A methionine sits in a loop at this binding site, beside strand residues that offer a phenylalanine and isoleucines, with charged side chains around them. The target was an elongation factor Tu-type domain-containing protein from Thermococcaceae, and the binder a three-helix miniprotein of 64 residues.

Target: MGFLSRLFGGKKETDTEEIQIVSRKPVGKFHVEKVFHIMGRETLVGTVERGVIYPGYKVKGKKAAVIYRIEKGRKAVDFVVDGDKAALILEGITKAEEGDTLEVYQS

Starting binder: NSIEEMEELLIEVAVAIIFLSDKNEEHKKVVEKFLKTINKGMSSLEEYEEIYKNMEKFLDKLEQ

Here is the predicted structure of the unmutated complex.
């Protein structure tokens, strides 16, 4: 009991919400112009610098987060492409700052 | 869930207002007040609906 509990207890990170990136190669880049926190969600406003970005993809700042929703202008969109100004509404926290360029991963 | 649906609508309208307020400092101050209000949390569907209505009115003004 005690030995196994310490082993599994030490590996258990129940008080952290850590998003994992499994792909080795980014599929895009997103330049962060502003960061907002809206009802517990980190939202990155900025411009797609490279690639095509879809909901469900991950962005990597100091920490990785999942893209929950993408908005362009007034509308939720299915994707954004190089040159688009967009808002990435996230699940998780990247801790990104204004001026950061973040790599985006499919998985 | 109606509250979760209202939260999604508030995020959508907040983002839209942010986009349209990008170049106007007075509008940015209004955005900050809206964000402060919704981030404090609301305890009823009526409170969510009231702030949503106010934010939509402001958004409509920005789009004119």
């Amino acid at each position: 009991m005690g030995f196994l509990s310490r082993l599994f207890g030490g590996k258990k990170e129940t008080d952290t919400e850590e998003i994992q990136i499994v792909s080795r190669k980014p599929v895009g880049k997103f330049h962060v112009e502003k960061v907002f926190h809206i009802m517990g969600r980190e939202t990155l406003v900025g411009t797609v610098e490279r690639g095509v970005i879809y909901p469900g993809y991950k962005v990597k700042g100091k920490k990785a987060a999942v893209i929950y929703r993408i908005e362009k202008g007034r509308k939720a969109v299915d994707f954004v492409v190089d040159g688009d100004k967009a808002a990435l509404i996230l699940e998780g926290i990247t801790k990104a700052e204004e001026g950061d360029t973040l790599e985006v991963y499919q998985s | 869930n109606s509250i979760e649906e209202m939260e999604e609508l508030l995020i959508e309208v907040a983002v839209a207002i942010i986009f349209l307020s990008d170049k106007n400092e007075e509008h940015k101050k209004v955005v900050e007040k809206f964000l402060k209000t919704i981030n404090k949390g609301m305890s009823s569907l009526e409170e969510y609906e009231e702030i949503y209505k106010n934010m939509e009115k402001f958004l409509d003004k920005l789009e004119q």

Every structure and outcome here came from a prediction model, and none was tested experimentally. Each step began from the running best and was compared with it. Edited residues are always the binder's.

## Step 1: Leu35Trp and Leu59Asp

Leu35, on helix 2, lay against the target's Phe36 and Ile38, and Leu59, on helix 3, against its Arg74. Replacing both was predicted to weaken binding greatly. No reliable pose emerged, so crowding by tryptophan was only a guess.

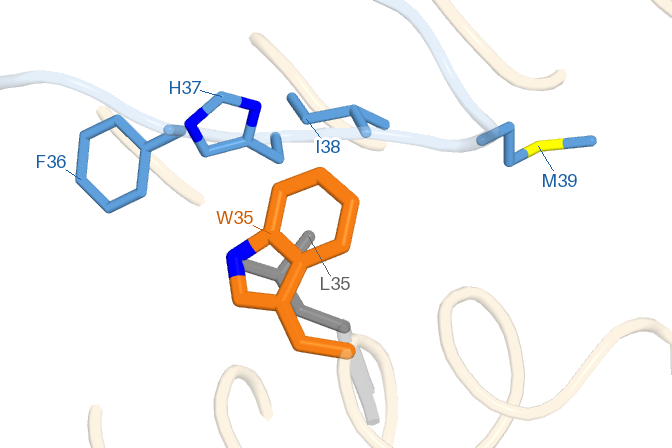
Leu35Trp overlaid on the earlier pose near Phe36 and Ile38, with the old side chain gray, the new orange and target residues blue. In every panel, a dashed line is a polar contact in that particular model; the text counts only contacts that most of the models share.

## Step 2: Glu7Leu and Ile38Ser

The binder's Glu7, on helix 1, and Ile38, on helix 2, both touched the target's Met39. Predicted binding fell sharply, and the placement became uncertain. Serine may have removed useful nonpolar cover from the methionine, though neither edit was isolated.

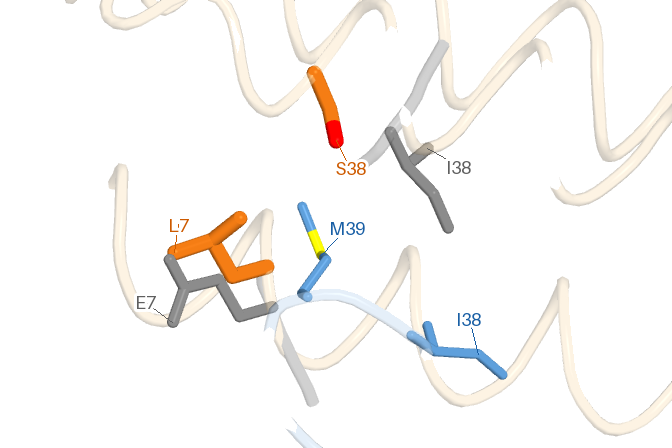
Glu7Leu and Ile38Ser near the target's Ile38 and Met39.

## Step 3: Glu7Phe and Asp22Gly

Glu7 rested on the target's Met39, while Asp22, further along helix 1, formed a salt bridge with its Lys85. These edits were predicted to weaken binding. Phenylalanine reached the target's Ile38, Met39, Arg41 and Ile89, but glycine lost the bridge, and the binder's Glu8 lost its hydrogen bond to the target's Tyr68. The losses perhaps outweighed the added packing.

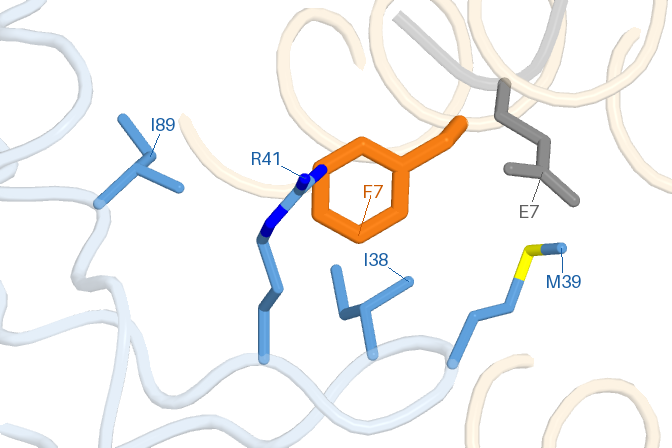
Glu7Phe with target residues Ile38, Met39, Arg41 and Ile89.

## Step 4: Glu7Pro

Here the glutamate beside the target's Met39 changed alone. The model predicted weaker binding. Proline kept that contact but, lacking a backbone amide hydrogen, may have disturbed helix 1.

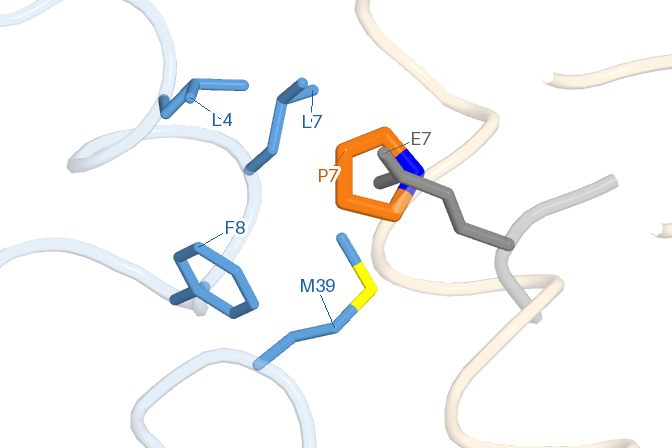
Glu7Pro beside the target's Met39.

## Step 5: Leu59Ala and Glu63Gln

Both helix 3 residues leaned on the target's Arg74, and Glu63 also formed a salt bridge with it. The pair was predicted to strengthen binding and became the running best. Alanine only grazed the arginine, while glutamine hydrogen-bonded to it. With the binder's Glu56 already pairing with that charge, a neutral partner may have sufficed.

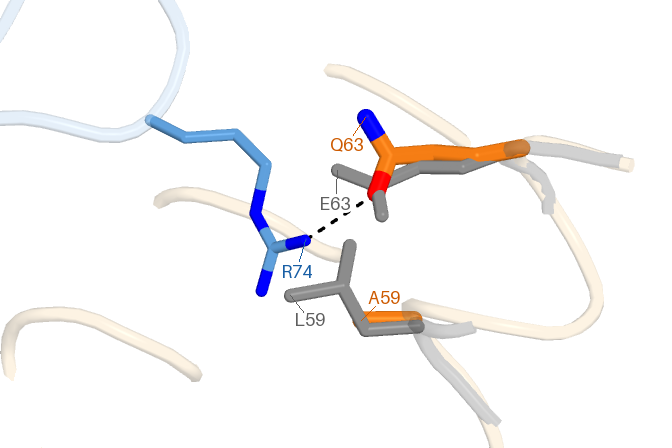
Leu59Ala and Glu63Gln around the target's Arg74, with the old binder overlaid on the new pose.

## Step 6: Phe19Ser

Phe19, on helix 1, covered the target's Val45, Lys85, Ala86 and Ala87. A large loss of binding was predicted. Serine made no lasting contact, suggesting that this patch needed a broad nonpolar side chain.

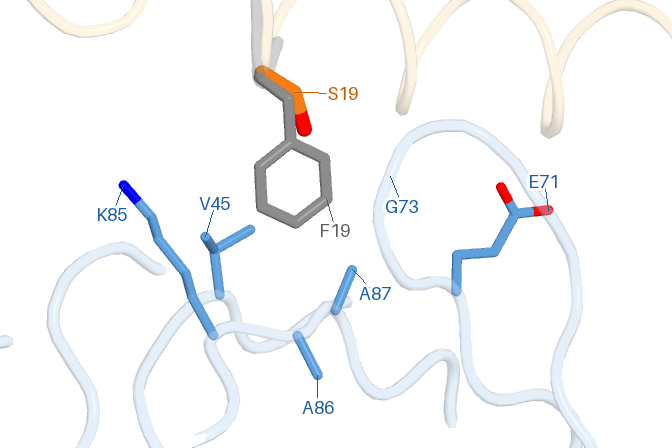
Phe19Ser near the target's Val45, Lys85, Ala86 and Ala87.

## Step 7: Ala14Val

Ala14, on helix 1, sat against the target's Ile38. Valine was predicted to weaken binding. It held that contact and others appeared elsewhere, but the neighboring Val15 left the target's Ala87. The branched side chain may have nudged the helix.

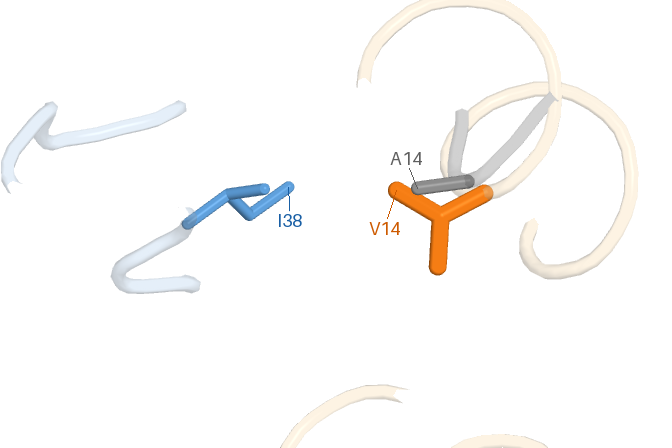
Ala14Val against the target's Ile38.

## Step 8: Ile18Ala and Glu56Tyr

Ile18, on helix 1, touched the target's Phe36, and Glu56, on helix 3, paired with its Arg74. Binding was predicted to be far weaker, with no dependable pose. Lost packing, lost charge pairing or both could have been responsible.

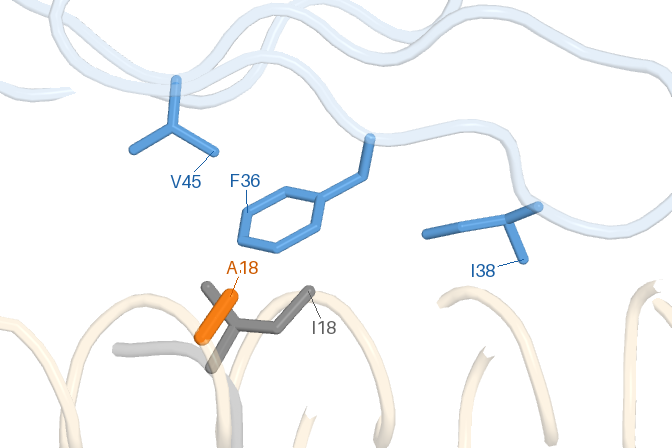
Ile18Ala near the target's Phe36, Ile38 and Val45.

## Step 9: Ile11Gln

Ile11, on helix 1, brushed the target's Ile38, Met39, Arg41 and Ile89. Predicted binding stayed about level, and the edit was not kept. Glutamine packed against Ile89 and hydrogen-bonded to the backbone of the target's Ile38, perhaps offsetting the cost of a polar group there.

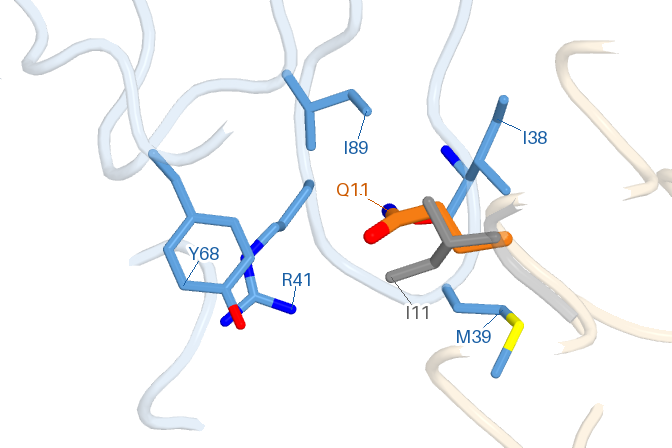
Ile11Gln among the target's Ile38, Met39, Arg41 and Ile89.

## Step 10: Glu7Lys and Asp22Glu

Glu7 lay on the target's Met39, and Asp22 paired with its Lys85. The edits left predicted binding essentially unchanged, so the running best stood. Both contacts survived, and lysine's long carbon chain plausibly served the methionine as glutamate's had.

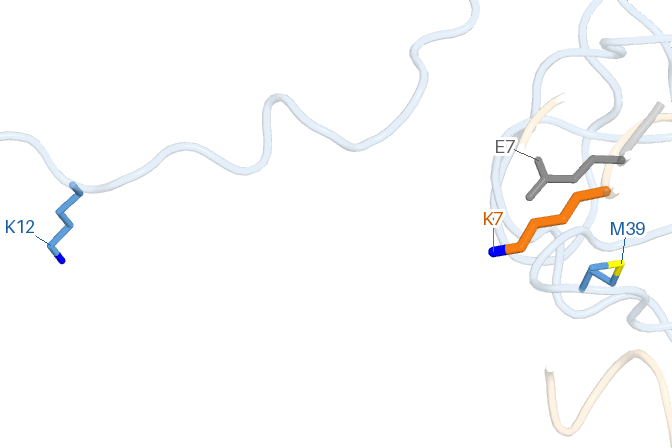
Glu7Lys with the target's Lys12 and Met39.

## Step 11: Lys28Gln

Lys28, on helix 2, stood near the target's Lys34, another positive charge. Glutamine was predicted to strengthen binding and was carried forward. It hardly touched Lys34, so relief of repulsion was the likely reason.

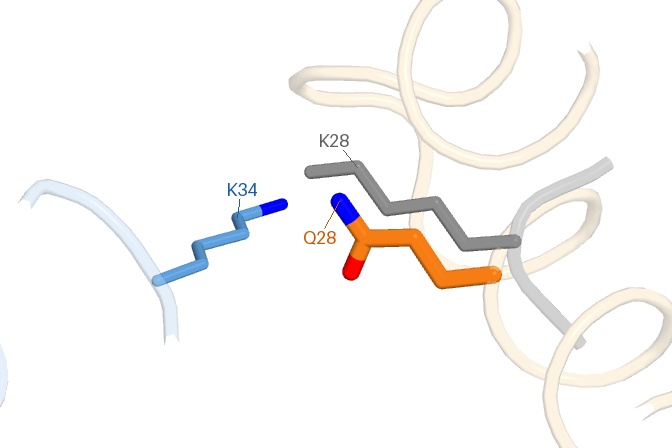
Lys28Gln near the target's Lys34.

## Step 12: Leu35Ile

Leu35 rested on the target's Phe36. Its isomer lowered predicted binding. Isoleucine still touched the ring, so the contacts gave no explanation, though branching close to the backbone suits a helix less well.

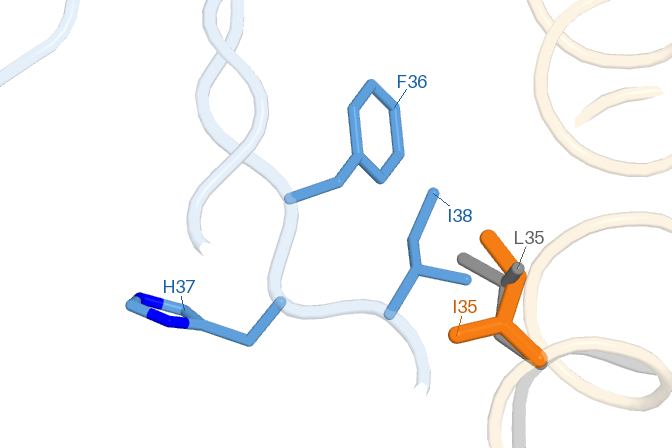
Leu35Ile beside the target's Phe36, His37 and Ile38.

## Step 13: Ala59Leu

Ala59 made only glancing contact with the target's Arg74. Restoring leucine was predicted to weaken binding. It found no stable partner on the target. This comparison supported alanine in its own right, although the contacts did not show why.

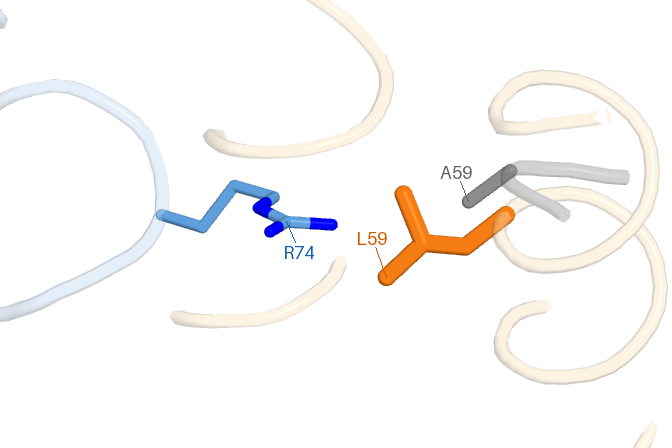
Ala59Leu near the target's Arg74.

## Step 14: Glu7Asp and Glu56Asp

Glu7 touched the target's Met39, and Glu56 paired with its Arg74. Shortening both was predicted to weaken binding severely, and the model found no convincing pose. Aspartate kept the charge, so reach or helix stability may have suffered at either position.

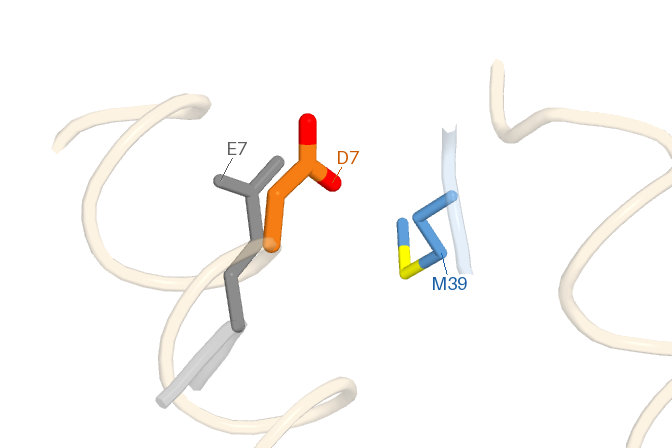
Glu7Asp near the target's Met39.

## Step 15: Glu12Ser and Asp22Glu

Glu12, on helix 1, skimmed the target's Arg69, Glu71, Arg74 and Lys75, while Asp22 paired with its Lys85. Stronger binding was predicted, and both edits joined the running best. Serine hydrogen-bonded to Arg69 and Glu71. Glu22 kept the salt bridge, though it approached the target's Glu33. Removing a negative charge beside Glu71 may have helped, but serine was never tried alone.

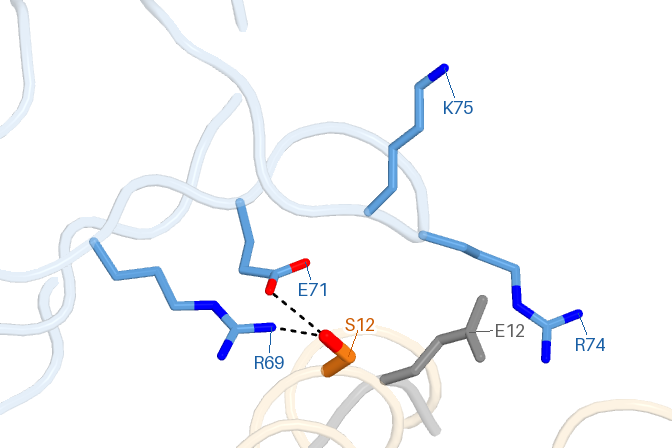
Glu12Ser with the target's Arg69, Glu71, Arg74 and Lys75.

## Step 16: Leu35Met and Glu56Arg

Leu35 met the target's Phe36, and Glu56 its Arg74. Together the edits caused a steep drop in predicted binding. Methionine stayed on the ring, whereas Arg56 made no steady contact. Replacing a salt bridge with a like charge seemed the likelier cause.

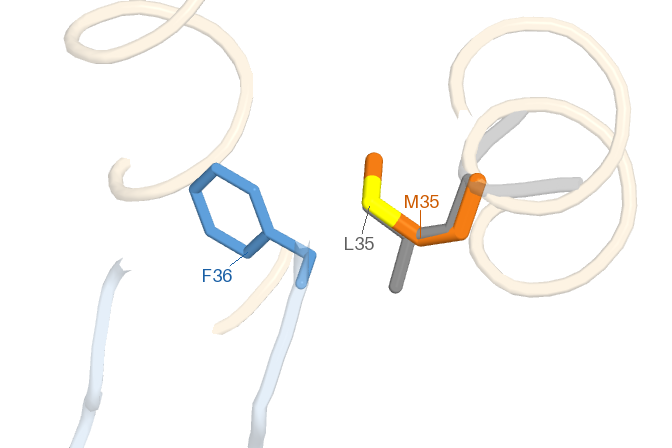
Leu35Met beside the target's Phe36, with the old binder overlaid on the new pose.

## Step 17: Val31Arg

Val31, on helix 2, had no consistent contact with the target. Arginine was predicted to strengthen binding, giving a new running best. It reached the target's Phe36, where its long chain and flat, charged tip probably suited the aromatic ring.

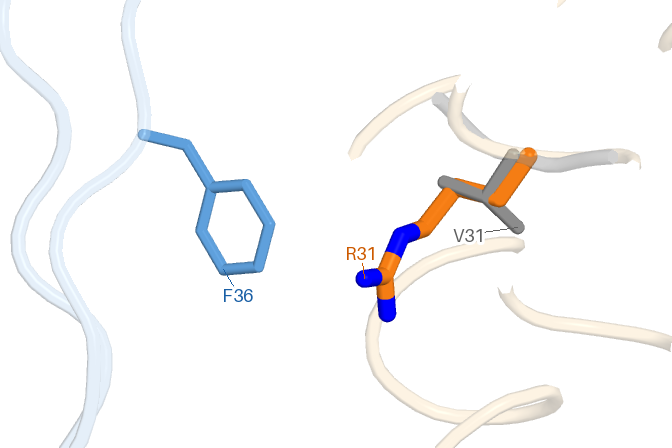
Val31Arg beside the target's Phe36.

## Step 18: Leu20Tyr and Leu35Asn

Leu20, on helix 1, grazed the target's Arg74, and Leu35 lay on its Phe36. This variant was predicted to bind much more weakly. Tyrosine and asparagine merely brushed the target's Gly73 and His37, respectively, and Glu22 lost its bridge to the target's Lys85. Losing leucine's packing on Phe36 may have contributed, but the two effects could not be separated.

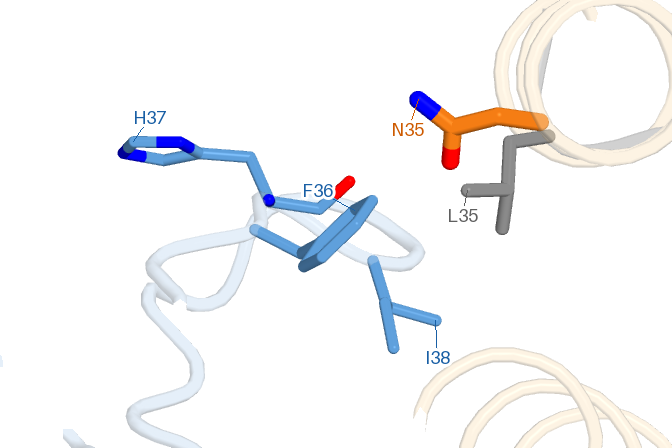
Leu35Asn near the target's Phe36, His37 and Ile38.

## What the predictions favored

The best design came from step 17 and carried Glu12Ser, Asp22Glu, Lys28Gln, Val31Arg, Leu59Ala and Glu63Gln. It was predicted to bind far more strongly than the start, with a confidently modelled interface.

Final binder: NSIEEMEELLISVAVAIIFLSEKNEEHQKVREKFLKTINKGMSSLEEYEEIYKNMEKFADKLQQ

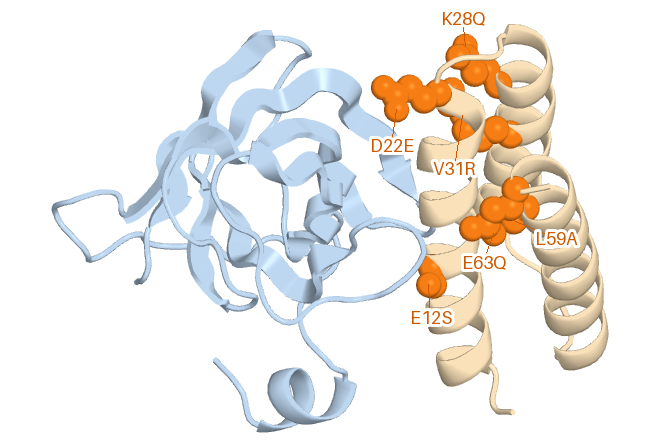
The final complex, with the target pale blue, the binder pale orange and side chains that differ from the start as orange spheres.

The predictions favored a nonpolar face on helix 1: a large ring at 19 over the target's Ala86 and Ala87, and a small alanine at 14 against its Ile38. The binder's Ile18, Leu35 and Arg31 covered the target's Phe36, while its Glu7, Leu10 and Ile38 surrounded Met39.

Around that core, they favored an acid at 22 for the target's Lys85, serine at 12 for its Glu71, and a neutral residue at 28 near its Lys34. The target's Arg74 was met by Glu56, Asp60 and Gln63, with alanine preferred at 59, although some of these preferences rested on paired edits.

They argued against proline at 7, added bulk at 14 and a small polar residue at 19. Every variant that replaced Leu35 or Glu56 also fared worse, usually alongside a second edit, so the predictions favored leaving both in place.